# Shaping a nanobody against a Nitrospirota DUF1318 protein

Target, a DUF1318 domain-containing protein: MGGRLEEIDRLRDSGVVGEGNNGLLLNRSNSLSEEERKLIQNENEDRKIVMKGMAKAIVKINGLPDNESNIKQVMPQAIKQFVSVKREKAKSGWWIQDDDGKWYKK

Starting nanobody: QVQLQQSGGGLVQAGGSLRLSCAASGRTGYILAMGWFRQAPGKEREFVGGIIRVGGRTTYADSVRGRFTISRDDAKATVYLQMNSLKPEDTAVYYCATLFITDFTTRISFEKIWGQGTQVTVSS

Co-folded model of the target and the binder:
């Protein structure tokens, strides 16, 4: 876990990956090695688990059945809040994708 | 890192109305959901209703459906509970609660944060 985060931070520092507007790390260049691609894939799978967990919690506290339809309905809120947190915590110099899909440097 | 401040409440005759407020302060961006619960003397705390921020969908316990309405003011980070057609059975301490996310990793964790409580008393 710590080693993956250090390597991902290097990729974000260099601008090779950035914070996507969908809550995932996105490849901004074609320079990723196969091992770097796998690191990003593993991080993104974890991020998807977190965003779905957020959606499940929203559904549950609102007294709704924990089913796929209700989770799908709140998933945009979960993604938006997750993105907002990732943008807030991003270090200066990291690349962020805005809501229009355009990249800017924090 | 989030505080909830409730207001409203009091004594009202059956058939009357009250409006409760719950204002959040602090790291409100980490709040996933806000809702209302109540606890009558000698009873367990029960869900009253909640509001989903996207689309404004509200949910209500069957016992209050059609009589209570939840709304929000996002600029003030405040939710409201409008209680109409009150019955003596609605007498309780009313709590707002929030689900606050505390860990954004796969260990994902949440904290339920409660307001201080507001007494509502409905006399016959």
């Amino acid at each position: 876990m710590g080693g993956r985060l250090e390597e991902i931070d290097r990729l974000r520092d260099s601008g090779v990956v950035g914070e996507g507007n969908n809550g995932l790390l996105l490849n901004r260049s074609n320079s990723l090695s196969e091992e770097e691609r796998k690191l990003i894939q593993n991080e993104n799978e974890d991020r998807k688990i977190v965003m779905k967990g957020m959606a499940k919690a929203i559904v549950k506290i609102n007294g709704l059945p924990d089913n796929e339809s209700n989770i799908k309905q709140v998933m945009p809120q979960a993604i938006k809040q997750f993105v907002s947190v990732k943008r807030e915590k991003a270090k200066s110099g990291w690349w962020i994708q805005d809501d229009d899909g355009k990249w800017y440097k924090k | 890192q989030v505080q909830l401040q409730q207001s409203g409440g009091g004594l009202v005759q059956a058939g009357g109305s009250l409006r409760l407020s719950c204002a959040a302060s602090g790291r409100t961006g980490y709040i996933l959901a806000m809702g209302w619960f109540r606890q009558a003397p000698g009873k367990e705390r029960e869900f009253v209703g909640g509001i989903i921020r996207v689309g404004g969908r509200t949910t209500y316990a069957d016992s209050v459906r059609g009589r209570f309405t939840i709304s929000r003011d996002d600029a003030k980070a405040t939710v409201y509970l409008q209680m109409n057609s009150l019955k003596p059975e609605d007498t309780a301490v009313y709590y707002c609660a929030t689900l606050f996310i505390t860990d954004f990793t796969t260990r994902i964790s949440f904290e339920k944060i409660w307001g201080q409580g507001t007494q509502v008393t409905v006399s016959s």

The site is mostly helical. Target M54, A57, I58 and I61 form a hydrophobic patch, with polar target N62, Q77 and Q81 nearby. Numbering is sequential along each chain, and residues not marked as the target's are the nanobody's.

All structures and binding effects here are computed, not observed. Each variant is built on and compared with the incumbent, the best design so far.

## CDR3 and its neighbours

Problem: Y30 contacts target V85, T98 grazes target I61, and F104 lies against target M54, F82 and V85. Do Y30->N, T98->W and F104->E make a stronger or weaker candidate?

Solution: Neither; predicted binding is similar, so the incumbent stays. N30 and W98 only brush the target, and E104 disengages. The pose shifts, and fresh packing elsewhere may compensate.

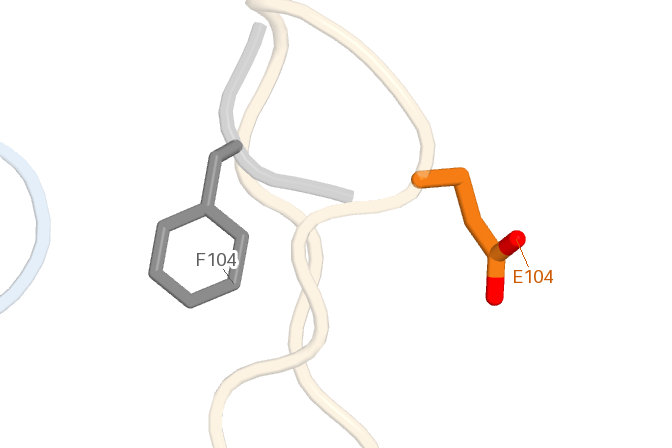
F104->E, old side chain gray and new orange, with no target residue (otherwise blue) near enough to draw. The close-ups each come from a single predicted structure, whose polar contacts are dashed; the text follows the consensus of the predictions, so the two can differ.

Problem: K112 has no steady target contact. Does K112->I send binding up, down or leave it flat?

Solution: Flat, by prediction, and the incumbent stays. I112 finds no partner either, which probably explains the indifference.

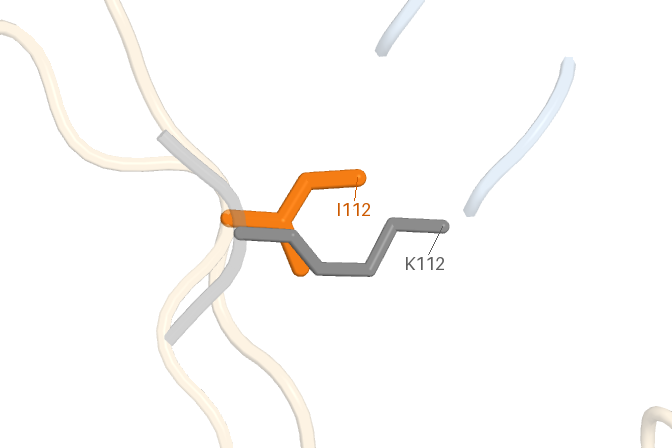
K112->I, with no target residue near enough to draw.

Problem: G55 and D103 lack steady contacts, while F110 rests on target A57. Are G55->S, D103->E and F110->Y favourable or unfavourable?

Solution: Strongly favourable in the model; this becomes the incumbent. Y110 covers target G53, M54 and A57, E103 forms a salt bridge with target K89, and S55 grazes target Q77. Broader aromatic packing and glutamate's longer reach may both help.

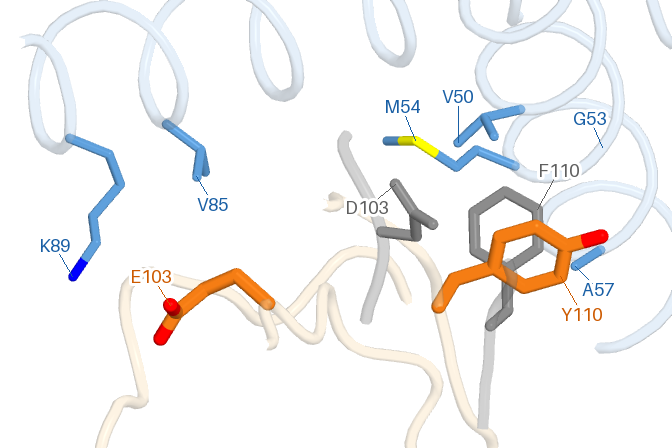
F110->Y and D103->E with target G53, M54, A57 and K89.

Problem: A33 touches target I58, L99 target A57 and I58, and Y110 target G53, M54 and A57. Do A33->Q, L99->Y and Y110->R improve recognition?

Solution: No, predicted recognition worsens sharply. No reliable pose emerges, so contacts cannot explain it, though added bulk and charge may suit this hydrophobic patch poorly.

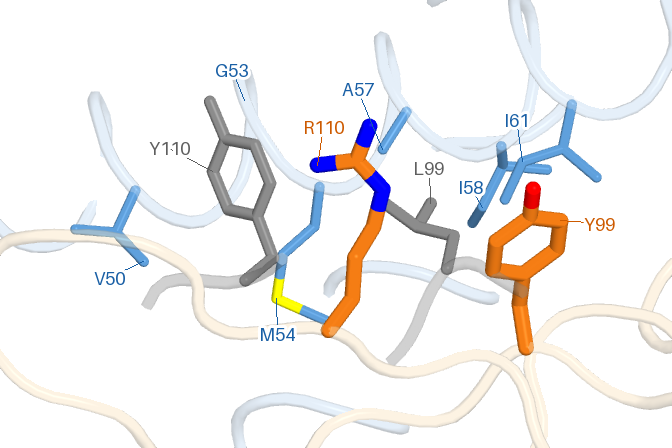
Y110->R and L99->Y with target G53, M54, A57 and I58.

Problem: I101 contacts target M54, Q81 and V85; R107 pairs with target E43 and D46, near target R4; K112 now meets target I61. Would you keep or drop I101->L, R107->E and K112->F?

Solution: Drop them; predicted binding suffers greatly. The pose is uncertain, but reversing a charge beside two target acids is a plausible cause.

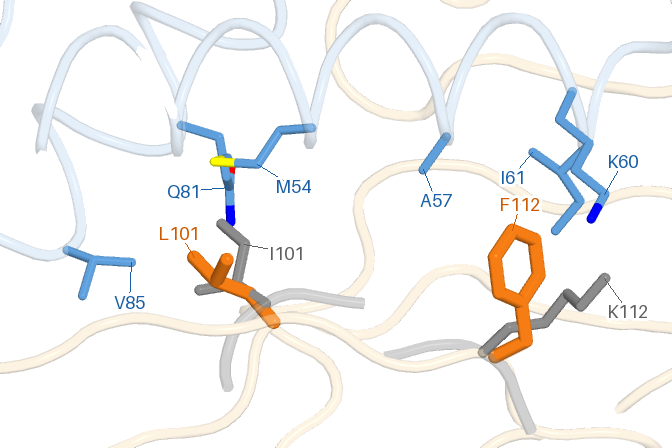
I101->L and K112->F with target M54, I61, Q81 and V85.

Problem: A97 grazes target I61, L99 sits on target A57 and I58, and E103 pairs with target K89. Do A97->G, L99->V and E103->R strengthen or weaken the candidate?

Solution: It is predicted to be much weaker. G97 still grazes target I61, V99 trades target I58 for I61, and R103 disengages. The lost salt bridge and shorter hydrophobic side chain may both cost.

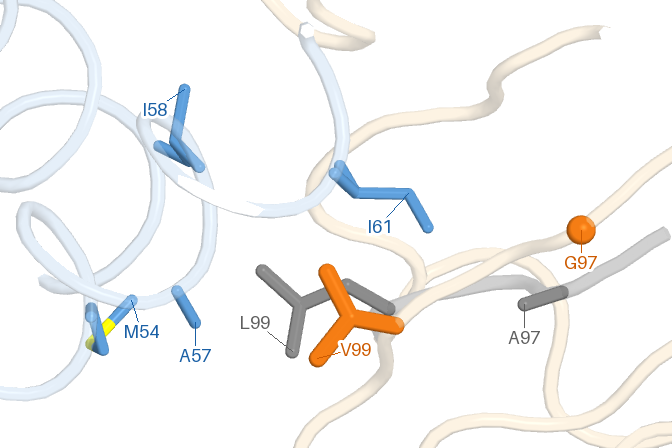
L99->V and A97->G with target A57, I58 and I61.

Problem: I51's backbone hydrogen-bonds to target N62, S109 brushes target V50, and Y110 covers target G53, M54 and A57. Up, down or flat with I51->L, S109->N and Y110->L?

Solution: Far down, by prediction. L51 keeps the bond, N109 loses touch, and L110 reaches only target M54. Losing the ring's broad face is a likely contributor.

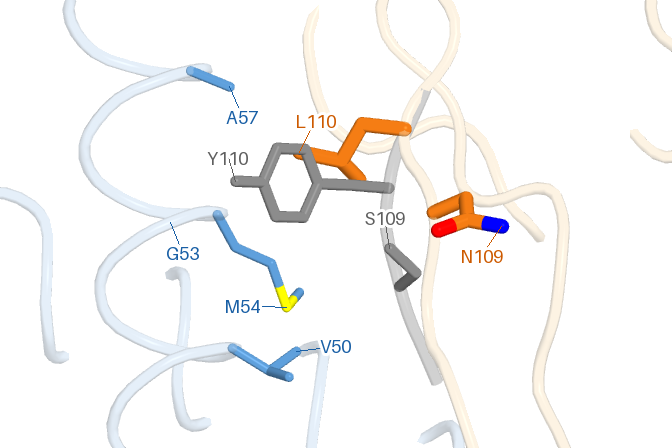
Y110->L and S109->N with target V50, G53, M54 and A57.

## Along the target helix from Q77 to K89

Problem: Y30 lies on target V85 and E88, S55 grazes target Q77, and I101 contacts target M54, Q81 and V85. Are Y30->R, S55->G and I101->V favourable or unfavourable?

Solution: Unfavourable, as modelled. R30 forms a salt bridge with target E88 but approaches the positive target K89. G55 loses contact, and V101 retains only target Q81. Repulsion and thinner packing may outweigh the bridge.

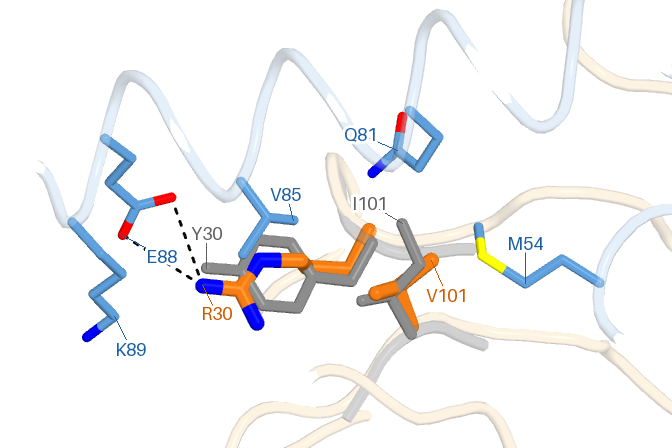
Y30->R and I101->V with target Q81, V85, E88 and K89.

Problem: A33 touches target I58, V54 target Q77 and Q81, and I108 target F82, V85 and K86. Do A33->S, V54->L and I108->T improve recognition?

Solution: Yes, predicted recognition improves, giving a new incumbent. S33 adds a hydrogen bond to target N62, L54 extends to target K80, and T108 hydrogen-bonds to target K86 while still touching target F82. Small hydroxyl groups seem to suit these polar edges, though no substitution is tested alone.

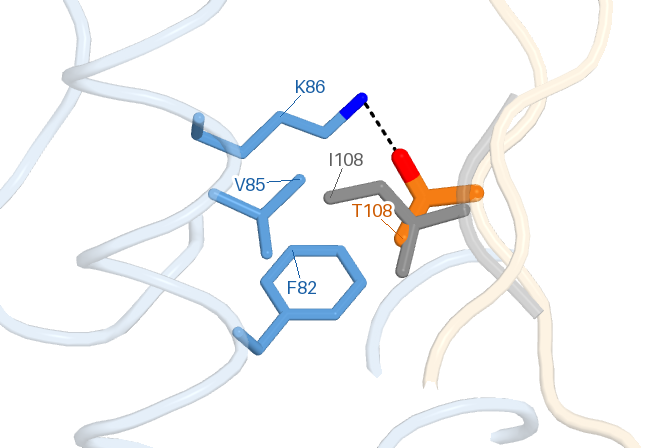
I108->T with target F82, V85 and K86.

## CDR1 and the hydrophobic patch

Problem: Y30 contacts target V85 and E88, L32 nestles against target M54, I58 and Q81, and T59 skims target N62 and L64. Keep or drop Y30->R, L32->D and T59->Q?

Solution: Drop them; modelled binding suffers badly. R30 again sits by target E88 and K89, and Q59 settles against target N62 and L64. D32 hydrogen-bonds to target Q77 and Q81 but leaves the hydrophobic patch, probably a poor trade, and S33 loses its bond to target N62.

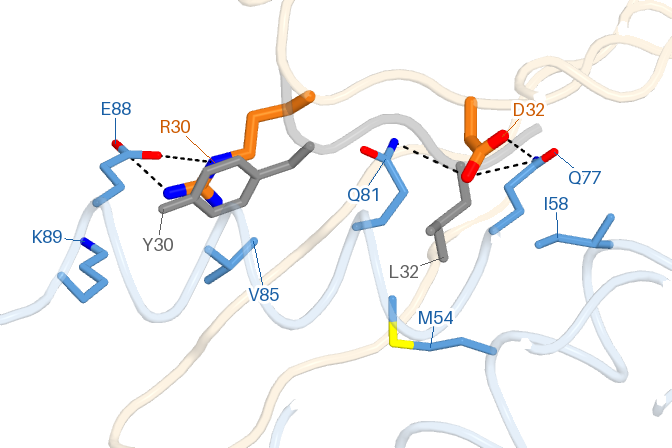
L32->D and Y30->R with target M54, I58, Q77, Q81 and E88.

Problem: L32, L99 and Y110 together cover target G53, M54, A57, I58 and Q81. Is the L32->V, L99->F and Y110->P variant stronger or weaker?

Solution: Far weaker, by prediction, with no dependable pose to inspect. Reshaping these central side chains may spoil the fit, and proline could distort CDR3.

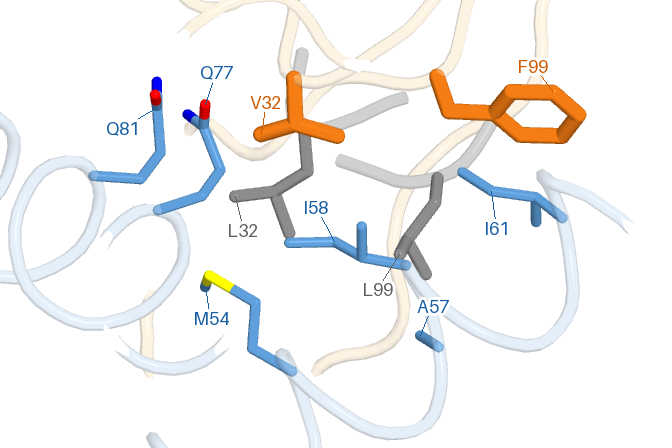
L32->V and L99->F with target M54, A57, I58 and Q81.

Problem: Y30 meets target V85 and E88, I52 rests on target I58, and T59 skims target N62 and L64. Up, down or flat with Y30->V, I52->Y and T59->S?

Solution: Computed binding goes steeply down. The new contacts are unresolved, so crowding by the larger Y52 is only a guess.

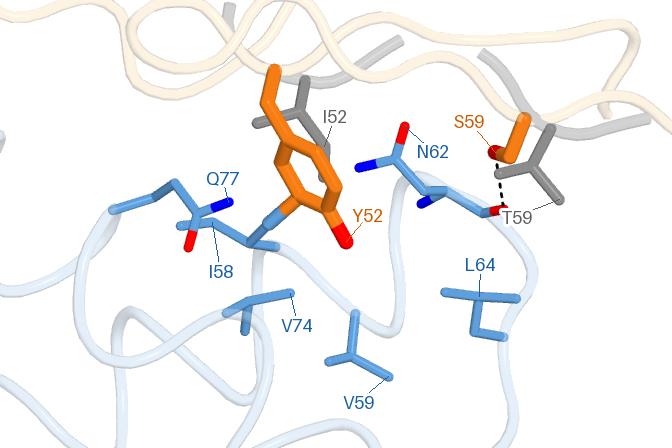
I52->Y and T59->S with target I58, N62 and L64.

Problem: Y30 contacts target V85 and E88, while L99 and Y110 share the patch around target A57. Do Y30->W, L99->R and Y110->I improve recognition?

Solution: No, predicted recognition is much worse, and no trustworthy pose results. Burying a charge at 99 and removing the ring at 110 are both suspects.

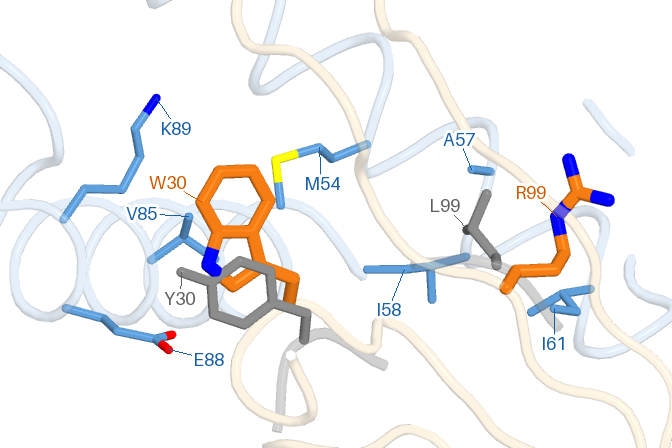
Y30->W and L99->R with target A57, I58, V85 and E88.

## The CDR3 tip

Problem: T106 lightly touches target L5 and K86. Would you keep or drop T106->G?

Solution: Keep it; predicted binding improves, and this becomes the incumbent. G106's backbone hydrogen-bonds to target K86, while R107 gains packing against target L5 and Y110 against target V50. This lone substitution earns the credit, perhaps because glycine lets the loop settle closer.

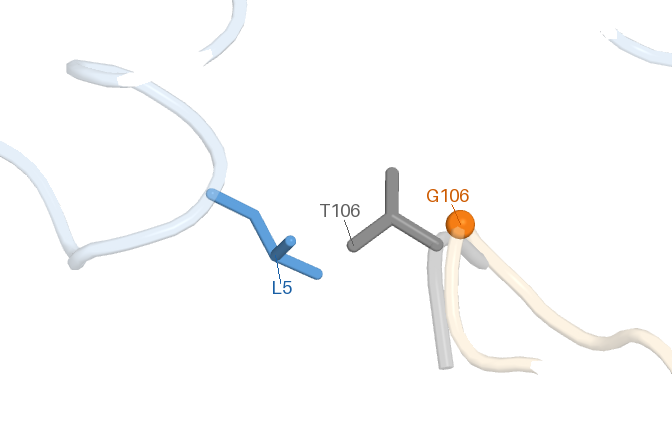
T106->G with target L5.

Problem: S33 engages target I58 and N62, T105 brushes target L5, and G106 bonds to target K86. Do S33->G, T105->S and G106->M make a stronger or weaker candidate?

Solution: Weaker, as modelled. M106 keeps the backbone bond and reaches target W94, S105 still brushes target L5, and G33 merely grazes target I61. Losing serine's contacts at 33, or flexibility at 106, could be responsible.

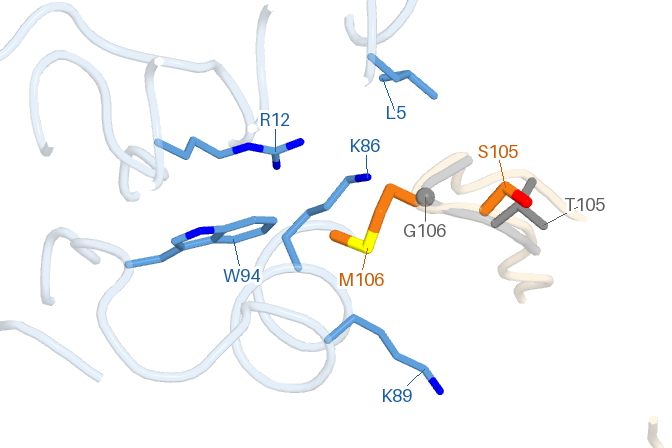
G106->M and T105->S with target L5, K86 and W94.

## Where CDR1 meets CDR2

Problem: L32 contacts target M54, I58 and Q81; L54 lies along target Q77, K80 and Q81; T59 touches target L64. Up, down or flat with L32->V, L54->S and T59->L?

Solution: Down, by prediction. V32 loses target M54 and S54 only skims its partners, although L59 adds target N62. The shorter side chains probably surrender too much packing.

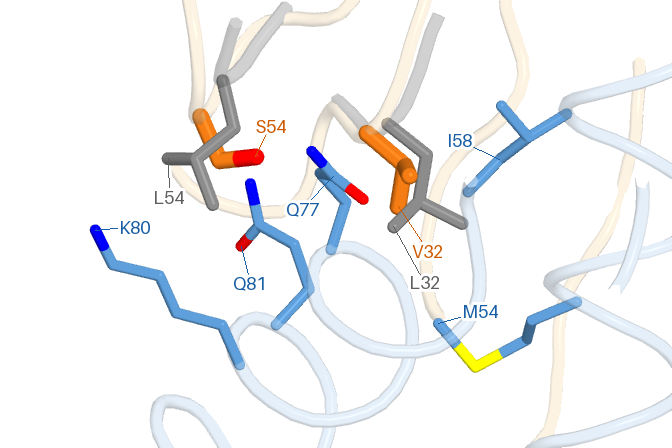
L32->V and L54->S with target M54, I58, Q77, K80 and Q81.

Problem: L32 contacts target M54, I58 and Q81, I51's backbone bonds to target N62, and S55 grazes target Q77. Are L32->I, I51->K and S55->V favourable or unfavourable?

Solution: Neither; they look neutral in the model, and the incumbent stays. I32 keeps leucine's partners, K51 keeps the backbone bond, and V55 meets target Q73. Preserving those main contacts likely explains the tolerance.

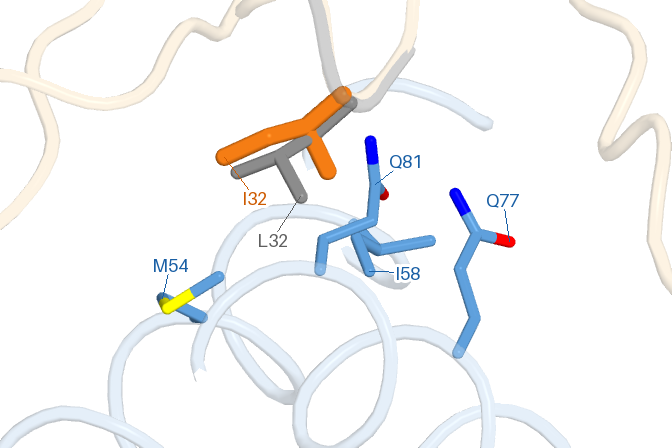
L32->I with target M54, I58, Q77 and Q81.

## The whole interface

The best design carries A33->S, V54->L, G55->S, D103->E, T106->G, I108->T and F110->Y, and is predicted to bind far better than the start.

Final sequence: QVQLQQSGGGLVQAGGSLRLSCAASGRTGYILSMGWFRQAPGKEREFVGGIIRLSGRTTYADSVRGRFTISRDDAKATVYLQMNSLKPEDTAVYYCATLFITEFTGRTSYEKIWGQGTQVTVSS

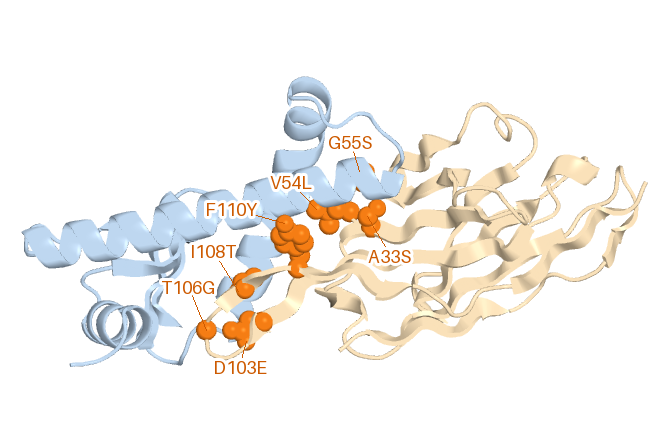
The final complex, target pale blue and nanobody pale orange, with substituted side chains as orange spheres.

The predictions favour a hydrophobic centre over target M54, A57 and I58: leucine or isoleucine at 32, isoleucine at 52 and 101, leucine at 99 and tyrosine at 110. Around it they favour leucine at 54, small hydroxyl side chains at 33 and 108 for target N62 and K86, glutamate at 103 near target K89, arginine at 107 near target E43, and glycine at 106.

Apart from that glycine, these preferences are inferred from grouped substitutions. With that caution, the predictions argue against putting charge in the centre, shrinking or enlarging its aliphatic side chains, removing the ring at 110, or reversing the charges at 103 and 107.